# Substitutions in a nanobody designed against a plant E2 enzyme

The target was an E2 ubiquitin-conjugating enzyme from Mesangiospermae.

Target sequence: MARGENSESHGSGNVPAAPAAGAASASSGKQAPAAARGADGQSVVRRLQSELMALMMGGDPGVSAFPEGDNIFQWVGTIDGSAATAYEGTSYRLALAFPSDYPYKPPKVRFETPCFHPNVDNHGNICLDILQDKWSSAYDVRTILLSIQSLLGEPNNDSPLNTQAAALWANQEEFRKMVEKLYKPA

Starting nanobody, numbered sequentially along the chain: EVQLLESGGGLVQPGGSLRLSCAASGFTEYVIFVSWVRQAPGKGPEWVSGIMPNFGSTYYADSVKGRFTISRDNSKNTLYLQMNSLRAEDTAVYYCARRNFDRRRRRITTDYRGQGTLVTVSS

The predicted pose of the binder on its target:
């Protein structure tokens, strides 16, 4: 029975995924002050297309994102829980909504799959500084997804959105049981 | 089942040109990203060029910009790589590859590659 990724069903058994060096993006999203004028929605579209291209070429384990339908301003993301964390074996769906002045404002990002975590509330909102006051126009979708993936295993105890999860974090055995109990894939 | 077949490789002198083709068949999924990857002997794979046709976006590695052009013939479901001003360092096996978005699993999948076509640039 095929397991792991869908790629096993494609059978060619081929060249490993391209190395991260190929994802050394052409830079178009890192510093873009001219796009900050907000009067040219095509500049935001080109930035997001460039970020999508980088994601399609990259191989970051356990994260993916792609526009929903043909709406470049609304993406679906997926984050797998890292090995050796209470989230091992999970896969969480996220929604990303990009504002018209991206990348000078962060996207709104929330969990659609229920996620029991100190920094995630019961509506899927995420407390993460790079999505708020520490946002930088040099960040991109890849950075956001990797940061949230890291947050799952390393919560920020200074501002919990879920006090039950924060209180339970010190007991990792019971925390893992609660993650498993509340995890609803699909 | 998706199948990819590369062709057009061969021996060429430095400064010469080649055009690679990638014929694709069996697609039942929404195809998002089609690309060329090369692998020189003893080295890891390197992205050469890629295209997302539905978004009008192209990528070229810095080492090939201005020399290589990716294109697609929609009527033949064929991807091309026009390679000009070839150099010895372009010597590699060139693979066509596709990546799709699996909507059910909400993941970017590694799609297929063929067996590749060898390009040798040598005097």
């Amino acid at each position: 029975m095929a397991r792991g990724e869908n790629s096993e069903s494609h059978g060619s058994g081929n060249v490993p995924a391209a190395p991260a060096a190929g994802a050394a993006s052409a830079s178009s999203g890192k510093q873009a002050p001219a796009a900050a004028r907000g009067a040219d929605g095509q500049s935001v579209v080109r930035r997001l297309q460039s970020e999508l291209m980088a994601l399609m070429m990259g191989g970051d384990p356990g994260v993916s994102a792609f526009p929903e339908g043909d709406n470049i301003f609304q993406w679906v993301g997926t984050i797998d829980g890292s090995a050796a964390t209470a989230y091992e074996g999970t896969s969480y769906r996220l929604a990303l909504a990009f504002p018209s002045d991206y990348p000078y404002k962060p996207p709104k990002v929330r969990f659609e799959t229920p996620c029991f975590h100190p920094n995630v509330d019961n509506h899927g909102n995420i407390c993460l500084d790079i999505l708020q006051d520490k946002w930088s126009s040099a960040y991109d979708v890849r950075t956001i997804l990797l940061s949230i993936q890291s947050l799952l295993g390393e919560p920020n105890n200074d501002s919990p959105l879920n006090t039950q999860a924060a209180a339970l974090w010190a007991n990792q055995e019971e925390f893992r049981k609660m993650v498993e109990k509340l995890y609803k894939p699909a | 089942e998706v199948q990819l077949l590369e062709s057009g490789g061969g021996l060429v002198q430095p400064g010469g040109s080649l055009r690679l083709s990638c014929a694709a068949s069996g697609f039942t999924e929404y195809v998002i990203f089609v690309s060329w990857v090369r692998q020189a002997p003893g080295k890891g794979p390197e992205w050469v060029s890629g295209i997302m046709p539905n978004f009008g976006s192209t990528y070229y590695a810095d080492s090939v910009k201005g020399r290589f052009t990716i294109s697609r013939d929609n009527s033949k479901n064929t991807l091309y790589l026009q390679m000009n001003s070839l150099r010895a360092e372009d010597t590699a096996v060139y693979y066509c590859a596709r990546r799709n978005f699996d909507r059910r699993r909400r993941r970017i999948t590694t799609d297929y590659r063929g067996q590749g076509t060898l390009v040798t640039v040598s005097s």

The structures and effects on binding described here were all computed, so they are plausible estimates and not measurements.

1. The first round paired F55L with T58D in CDR2, and the variant ranked about level with the starting sequence, which remained the working design. Binder F55 had rested against target Q49, L52, F66, P67 and I72, with a backbone hydrogen bond to Q49. The smaller leucine only grazed target Q49 and L52, while binder position 58 stayed at the fringe of target M53. The pose shifted, and the contacts did not explain why the lost packing cost so little.

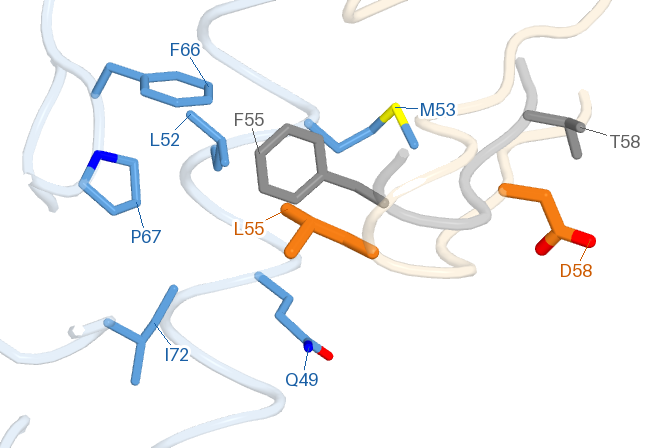
F55L and T58D near target Q49, L52, M53 and F66, with old side chains in gray, new ones in orange and target residues in blue. These views use one predicted model apiece and draw its polar contacts as dashes; the discussion ignores those that don't recur across predictions.

2. M52L, also in CDR2, was predicted to be advantageous and entered the working design. Like the methionine, the leucine lay against target L52 and M53, a hydrophobic patch that its branched, less flexible side chain may have fitted better. As the nanobody moved, its S57 gained a hydrogen bond to target Q49, R106 a salt bridge to target E112, and I108 contact with target F66. In exchange, binder F55 left target F66, and backbone hydrogen bonds to target T78 and S64 were lost.

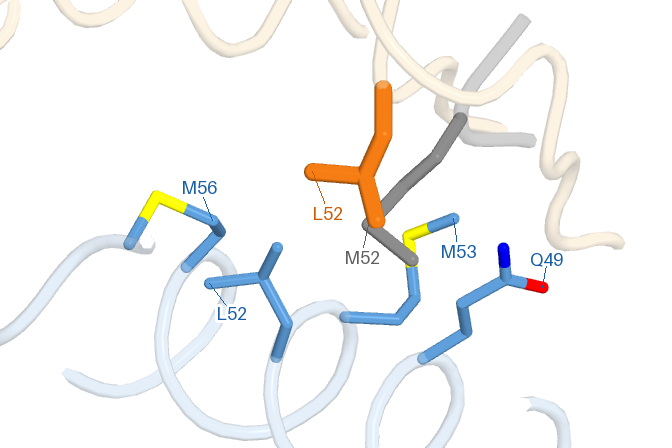
M52L beside target Q49, L52, M53 and M56.

3. Together, G50L and L52I in CDR2 ranked far worse and were discarded. Binder G50 had just brushed target M53, and binder L52 had covered target L52 and M53, but the variant could not be placed reliably. A leucine may have been too bulky for the space around the glycine, or isoleucine's shape may have disturbed the packing; the round did not separate these possibilities.

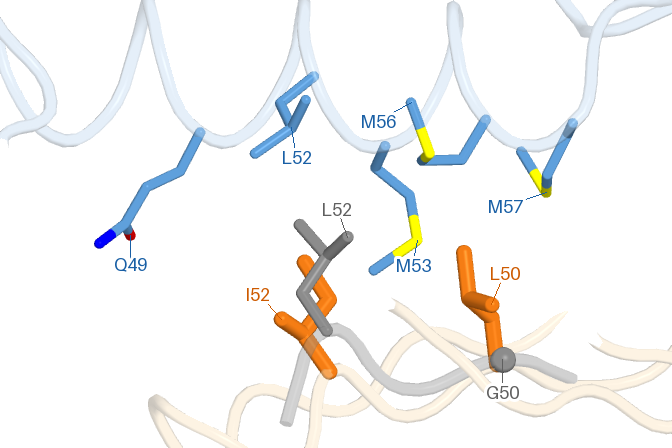
G50L and L52I laid onto the earlier pose, near target L52, M53, M56 and M57.

4. The CDR3 pair I108L and T109A ranked better and was carried forward. Binder I108 had contacted target F66, whereas the leucine, in an adjusted pose, also reached target M56 and S64. Neither residue at binder position 109 made a lasting contact. Broader packing by the leucine was a plausible cause, although an indirect contribution from the alanine could not be excluded.

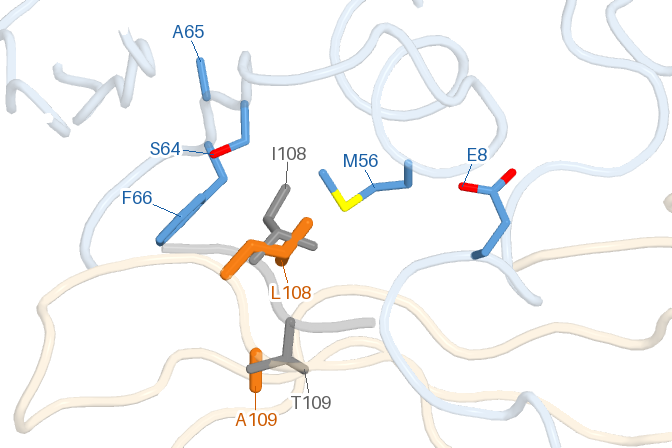
I108L and T109A with target M56, S64, A65 and F66.

5. F55L, this time alone, was computed to be strongly unfavorable, so phenylalanine stayed. Its ring had nestled among target Q49, L52, P67, D70 and I72, a surface that leucine only skimmed. The pose changed, and binder I32 and F101 parted from target M56 and E68, respectively. The broad ring seemed to be needed to fill this site in the current design. The neutral result in round 1 suggested that this need depended on the surrounding sequence or was offset by T58D.

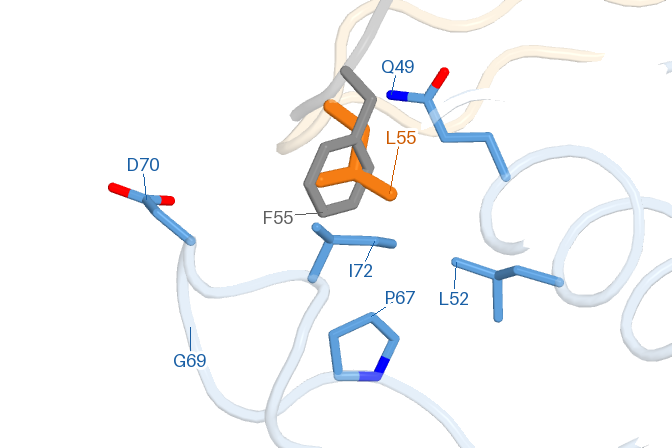
F55L among target Q49, L52, P67, D70 and I72.

6. In CDR3, R99T was predicted to be severely damaging and was dropped. The arginine had lain along target M56 and hydrogen-bonded to its backbone; with threonine, no dependable binding pose emerged. Arginine combines a long aliphatic stem with hydrogen-bond donors at its tip, and threonine was probably too short to supply the same interactions.

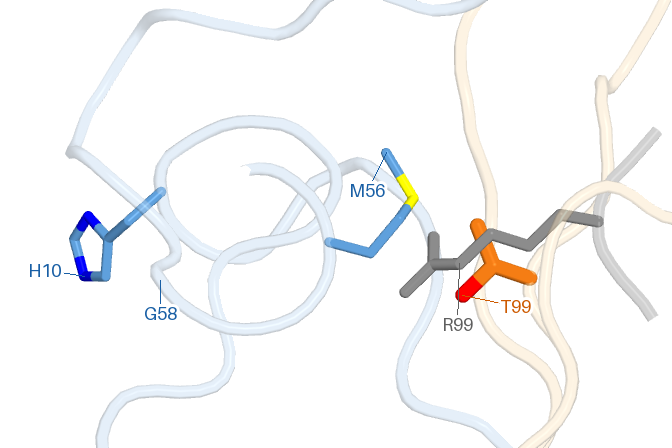
R99T near target H10, M56 and G58.

7. The CDR2 substitution S57M ranked worse and was not kept. The serine's hydrogen bond to target Q49 gave way to methionine packing against target Q49 and M53. The binder also moved, separating its I32 from target M56 and its F101 from target E68. Added nonpolar contact apparently did not compensate for a small hydroxyl group able to pair with the glutamine amide.

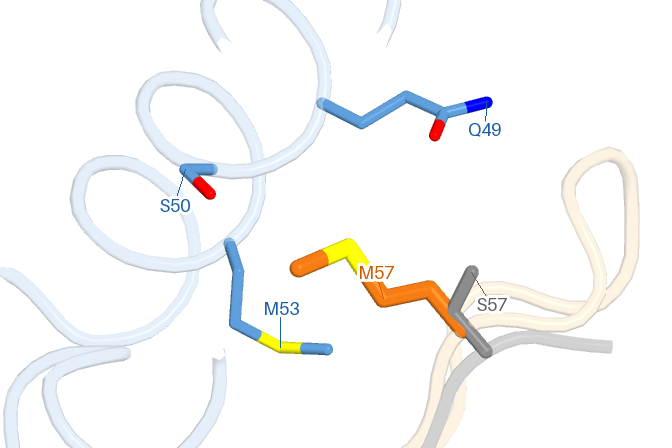
S57M near target Q49, S50 and M53, with the old binder laid onto the new pose.

8. Combining R107L with the reversion L108I in CDR3 was computed to be highly unfavorable, leaving the working design unchanged. Binder position 107 traded a hydrogen bond to target S91 for packing against target F66 and R93. At binder position 108, isoleucine held none of leucine's contacts with target M56, S64 and F66 in the altered pose. This agreed with the preference for leucine suggested by round 4, but neither round isolated it.

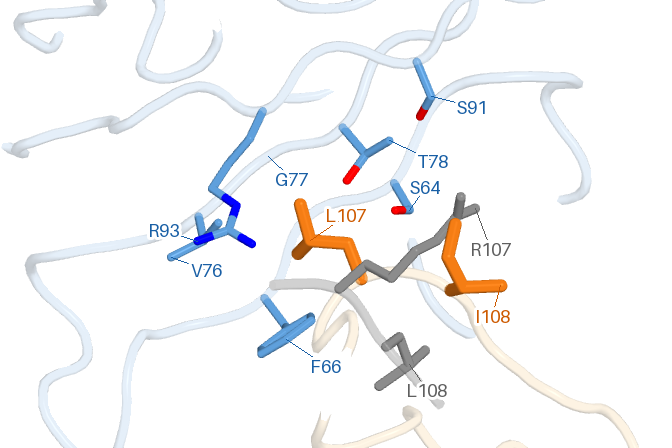
R107L and L108I with target S64, F66, S91 and R93.

9. S57T was predicted to be tolerated, with no clear gain, and the working design retained serine. Threonine preserved the hydrogen bond to target Q49 and added packing against target Q49 and M53, while binder I32 slipped away from target M56. Set beside the methionine result, this suggested that the position could accept a little more bulk if the hydroxyl remained.

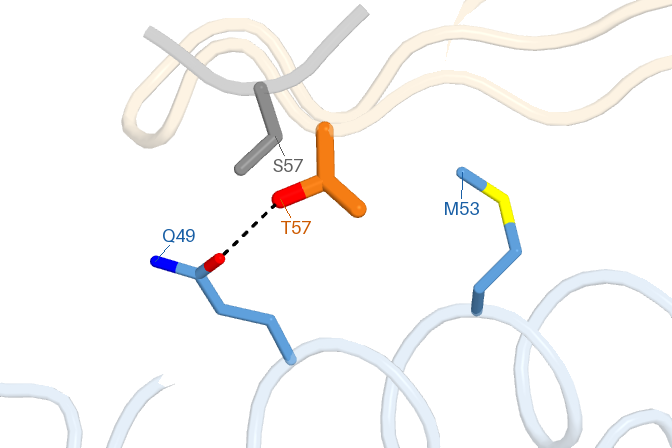
S57T beside target Q49 and M53.

10. A variant carrying R99I and Y112F in CDR3 ranked far worse and was set aside. Its placement on the target was uncertain. Binder Y112 had made no persistent contact, whereas R99 had engaged target M56 through packing and a hydrogen bond to the backbone. Given round 6, loss of the arginine was the likelier cause, though Y112F was not tested separately.

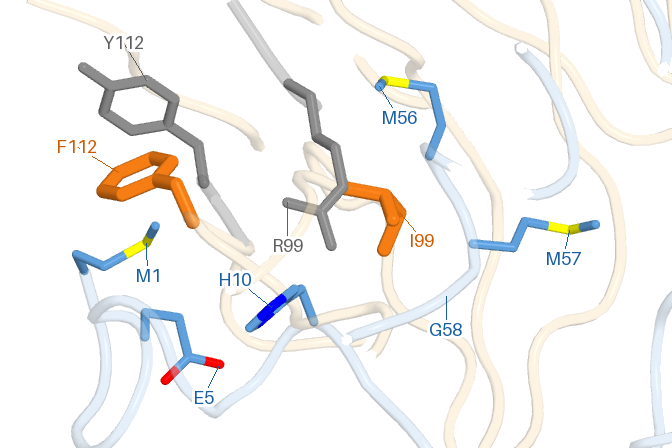
R99I and Y112F laid onto the earlier pose, with target residues including M56, M57 and G58.

11. F33N in CDR1 was predicted to be very damaging and was rejected. The phenylalanine had spanned M53, M56 and M57 on a target helix, and the asparagine variant gave no trustworthy pose. Flexible methionine side chains mold well around an aromatic ring, and a small polar amide was presumably a poor partner for them.

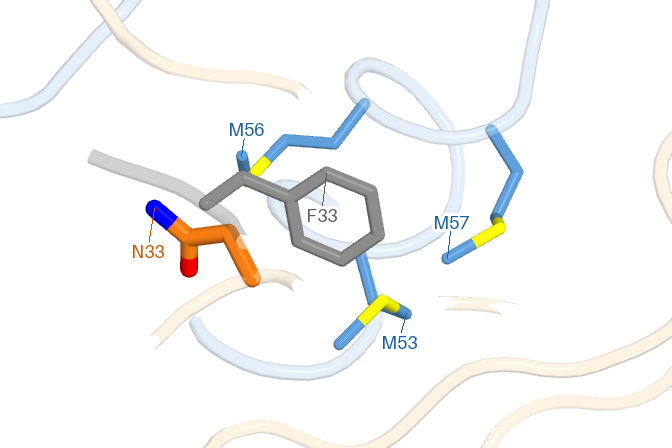
F33N facing target M53, M56 and M57.

12. S57T returned alongside T110P in CDR3; the pair ranked better and joined the working design. Threonine again hydrogen-bonded to target Q49 and lay against Q49 and M53. Binder position 110 had no stable target contact before or after. Since S57T alone had been neutral in the same background, the gain appeared to require the proline, alone or with the threonine. Proline restricts the backbone and may have steadied CDR3, but the contacts did not establish this.

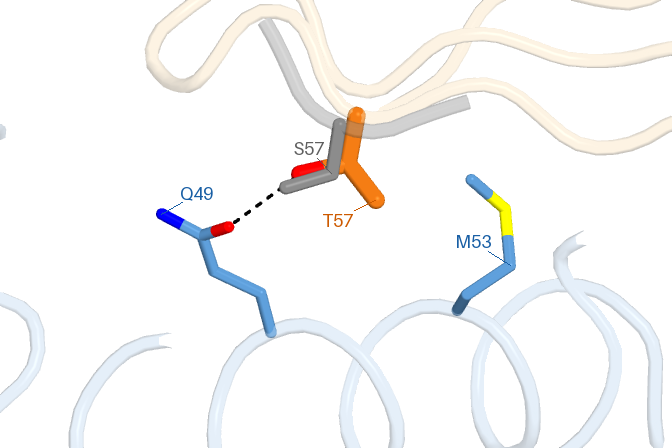
The S57T substitution with target Q49 and M53.

13. The charge reversal R104D in CDR3 was computed to be markedly unfavorable, and arginine was retained. Neither side chain touched the target consistently, so the effect was probably indirect. In the shifted pose, binder R106 lost a salt bridge to target E68, and binder L108 lost contact with target F66. New contacts from framework V37, P45 and W47 to the target's V15–P16 segment did not appear to compensate. A negative charge within this arginine-rich loop may have changed its conformation.

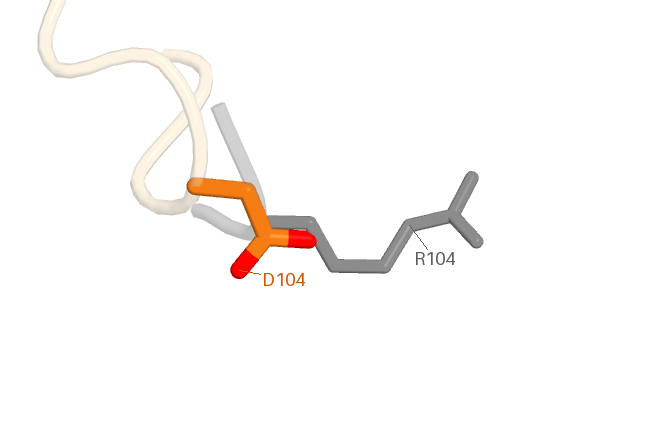
R104D with the old binder laid onto the new pose and no target residue near enough to draw.

14. With D111L in CDR3, the ranking was essentially unchanged, and the substitution was not adopted. The aspartate had lacked a regular partner on the target, while the leucine met target V15 as the pose moved. This extra hydrophobic contact, outside the main site, brought no evident benefit.

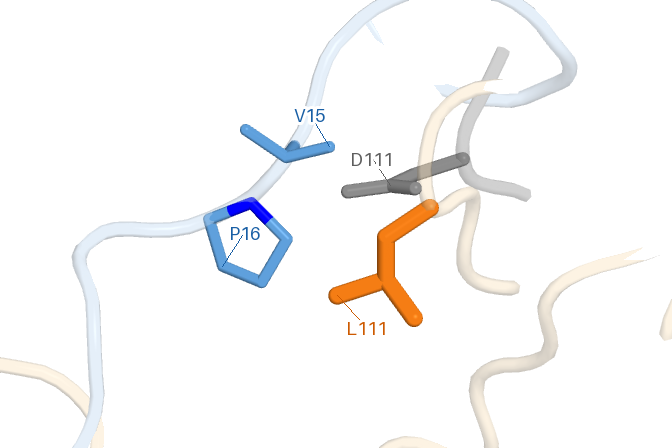
D111L near target V15 and P16, with the old binder laid onto the new pose.

15. N54G in CDR2 together with R106Y in CDR3 ranked far worse, and neither was kept. Glycine gave up the asparagine's hydrogen bond to the backbone of target G69. Binder R106 had formed salt bridges with target E68 and E112, despite lying against the positively charged target R93. Tyrosine hydrogen-bonded to target E68 and contacted target V76 and R93, but offered no charge to the glutamates. The penalty could have come from either position or both.

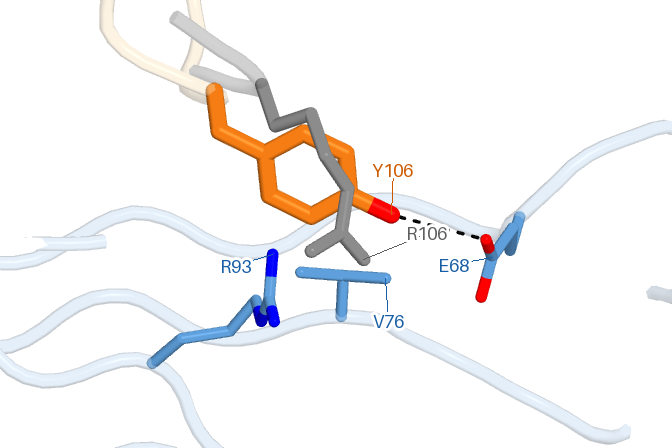
R106Y near target E68, V76 and R93, with the old binder laid onto the new pose.

16. F101I in CDR3 was computed to be favorable and was adopted. The phenylalanine had contacted target F66 and E68, whereas isoleucine, after a shift in pose, kept only F66. The smaller side chain may have preserved the useful hydrophobic contact while leaving more room around the charged E68, although the contacts alone did not account for the gain.

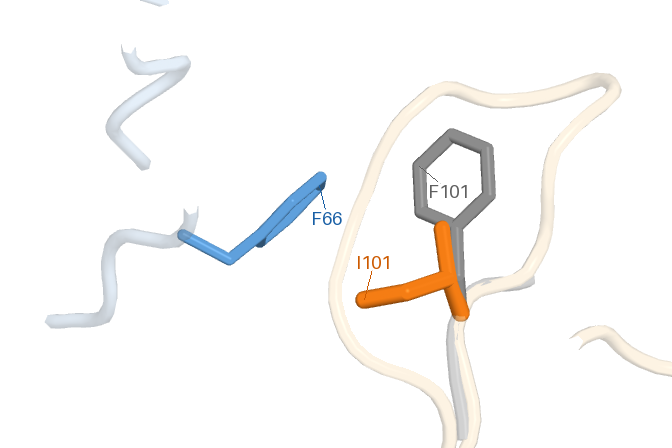
F101I beside target F66, with the old binder laid onto the new pose.

The best design was the product of round 16 and carried M52L, S57T, F101I, I108L, T109A and T110P. It ranked far better than the starting nanobody, and its interface was predicted with confidence.

Final sequence: EVQLLESGGGLVQPGGSLRLSCAASGFTEYVIFVSWVRQAPGKGPEWVSGILPNFGTTYYADSVKGRFTISRDNSKNTLYLQMNSLRAEDTAVYYCARRNIDRRRRRLAPDYRGQGTLVTVSS

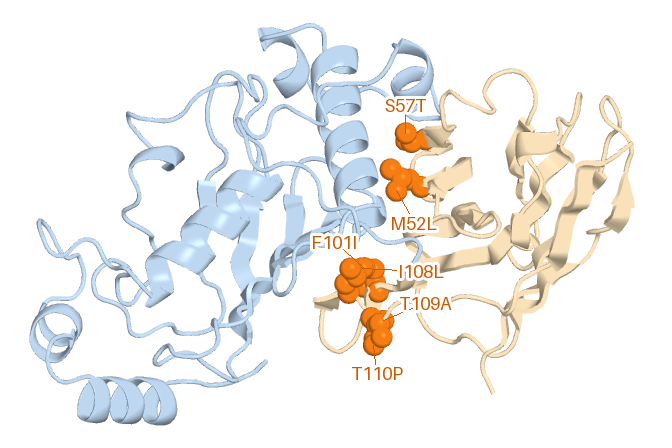
The final complex, with the target in pale blue, the binder in pale orange and side chains that differ from the start as orange spheres.

Overall, the predictions favored hydrophobic cover for the target helix bearing L52, M53, M56 and M57, and for the nearby target F66. On the binder, this meant an aromatic ring at 33, leucine at 52, isoleucine at 101 and probably leucine at 108, supported by I32, W47 and Y59, which were never varied. A large ring at binder position 55 extended the cover toward target P67 and I72.

Around this core, the favored designs kept specific polar partners: a long arginine at binder 99 for the backbone of target M56 and G58, and a small hydroxyl residue at binder 57 for target Q49. They also retained binder N54 for the target G69 backbone, R106 for target E68 and E112, and R107 for target S91, although these were changed only in paired substitutions. Within CDR3, the predictions preferred arginine to aspartate at 104 and, in the presence of T57, proline at 110, even without direct contact. They argued against shortening binder R99, making F33 small and polar, shrinking F55 on its own, or trading the hydrogen bonds and salt bridges around the core for nonpolar bulk.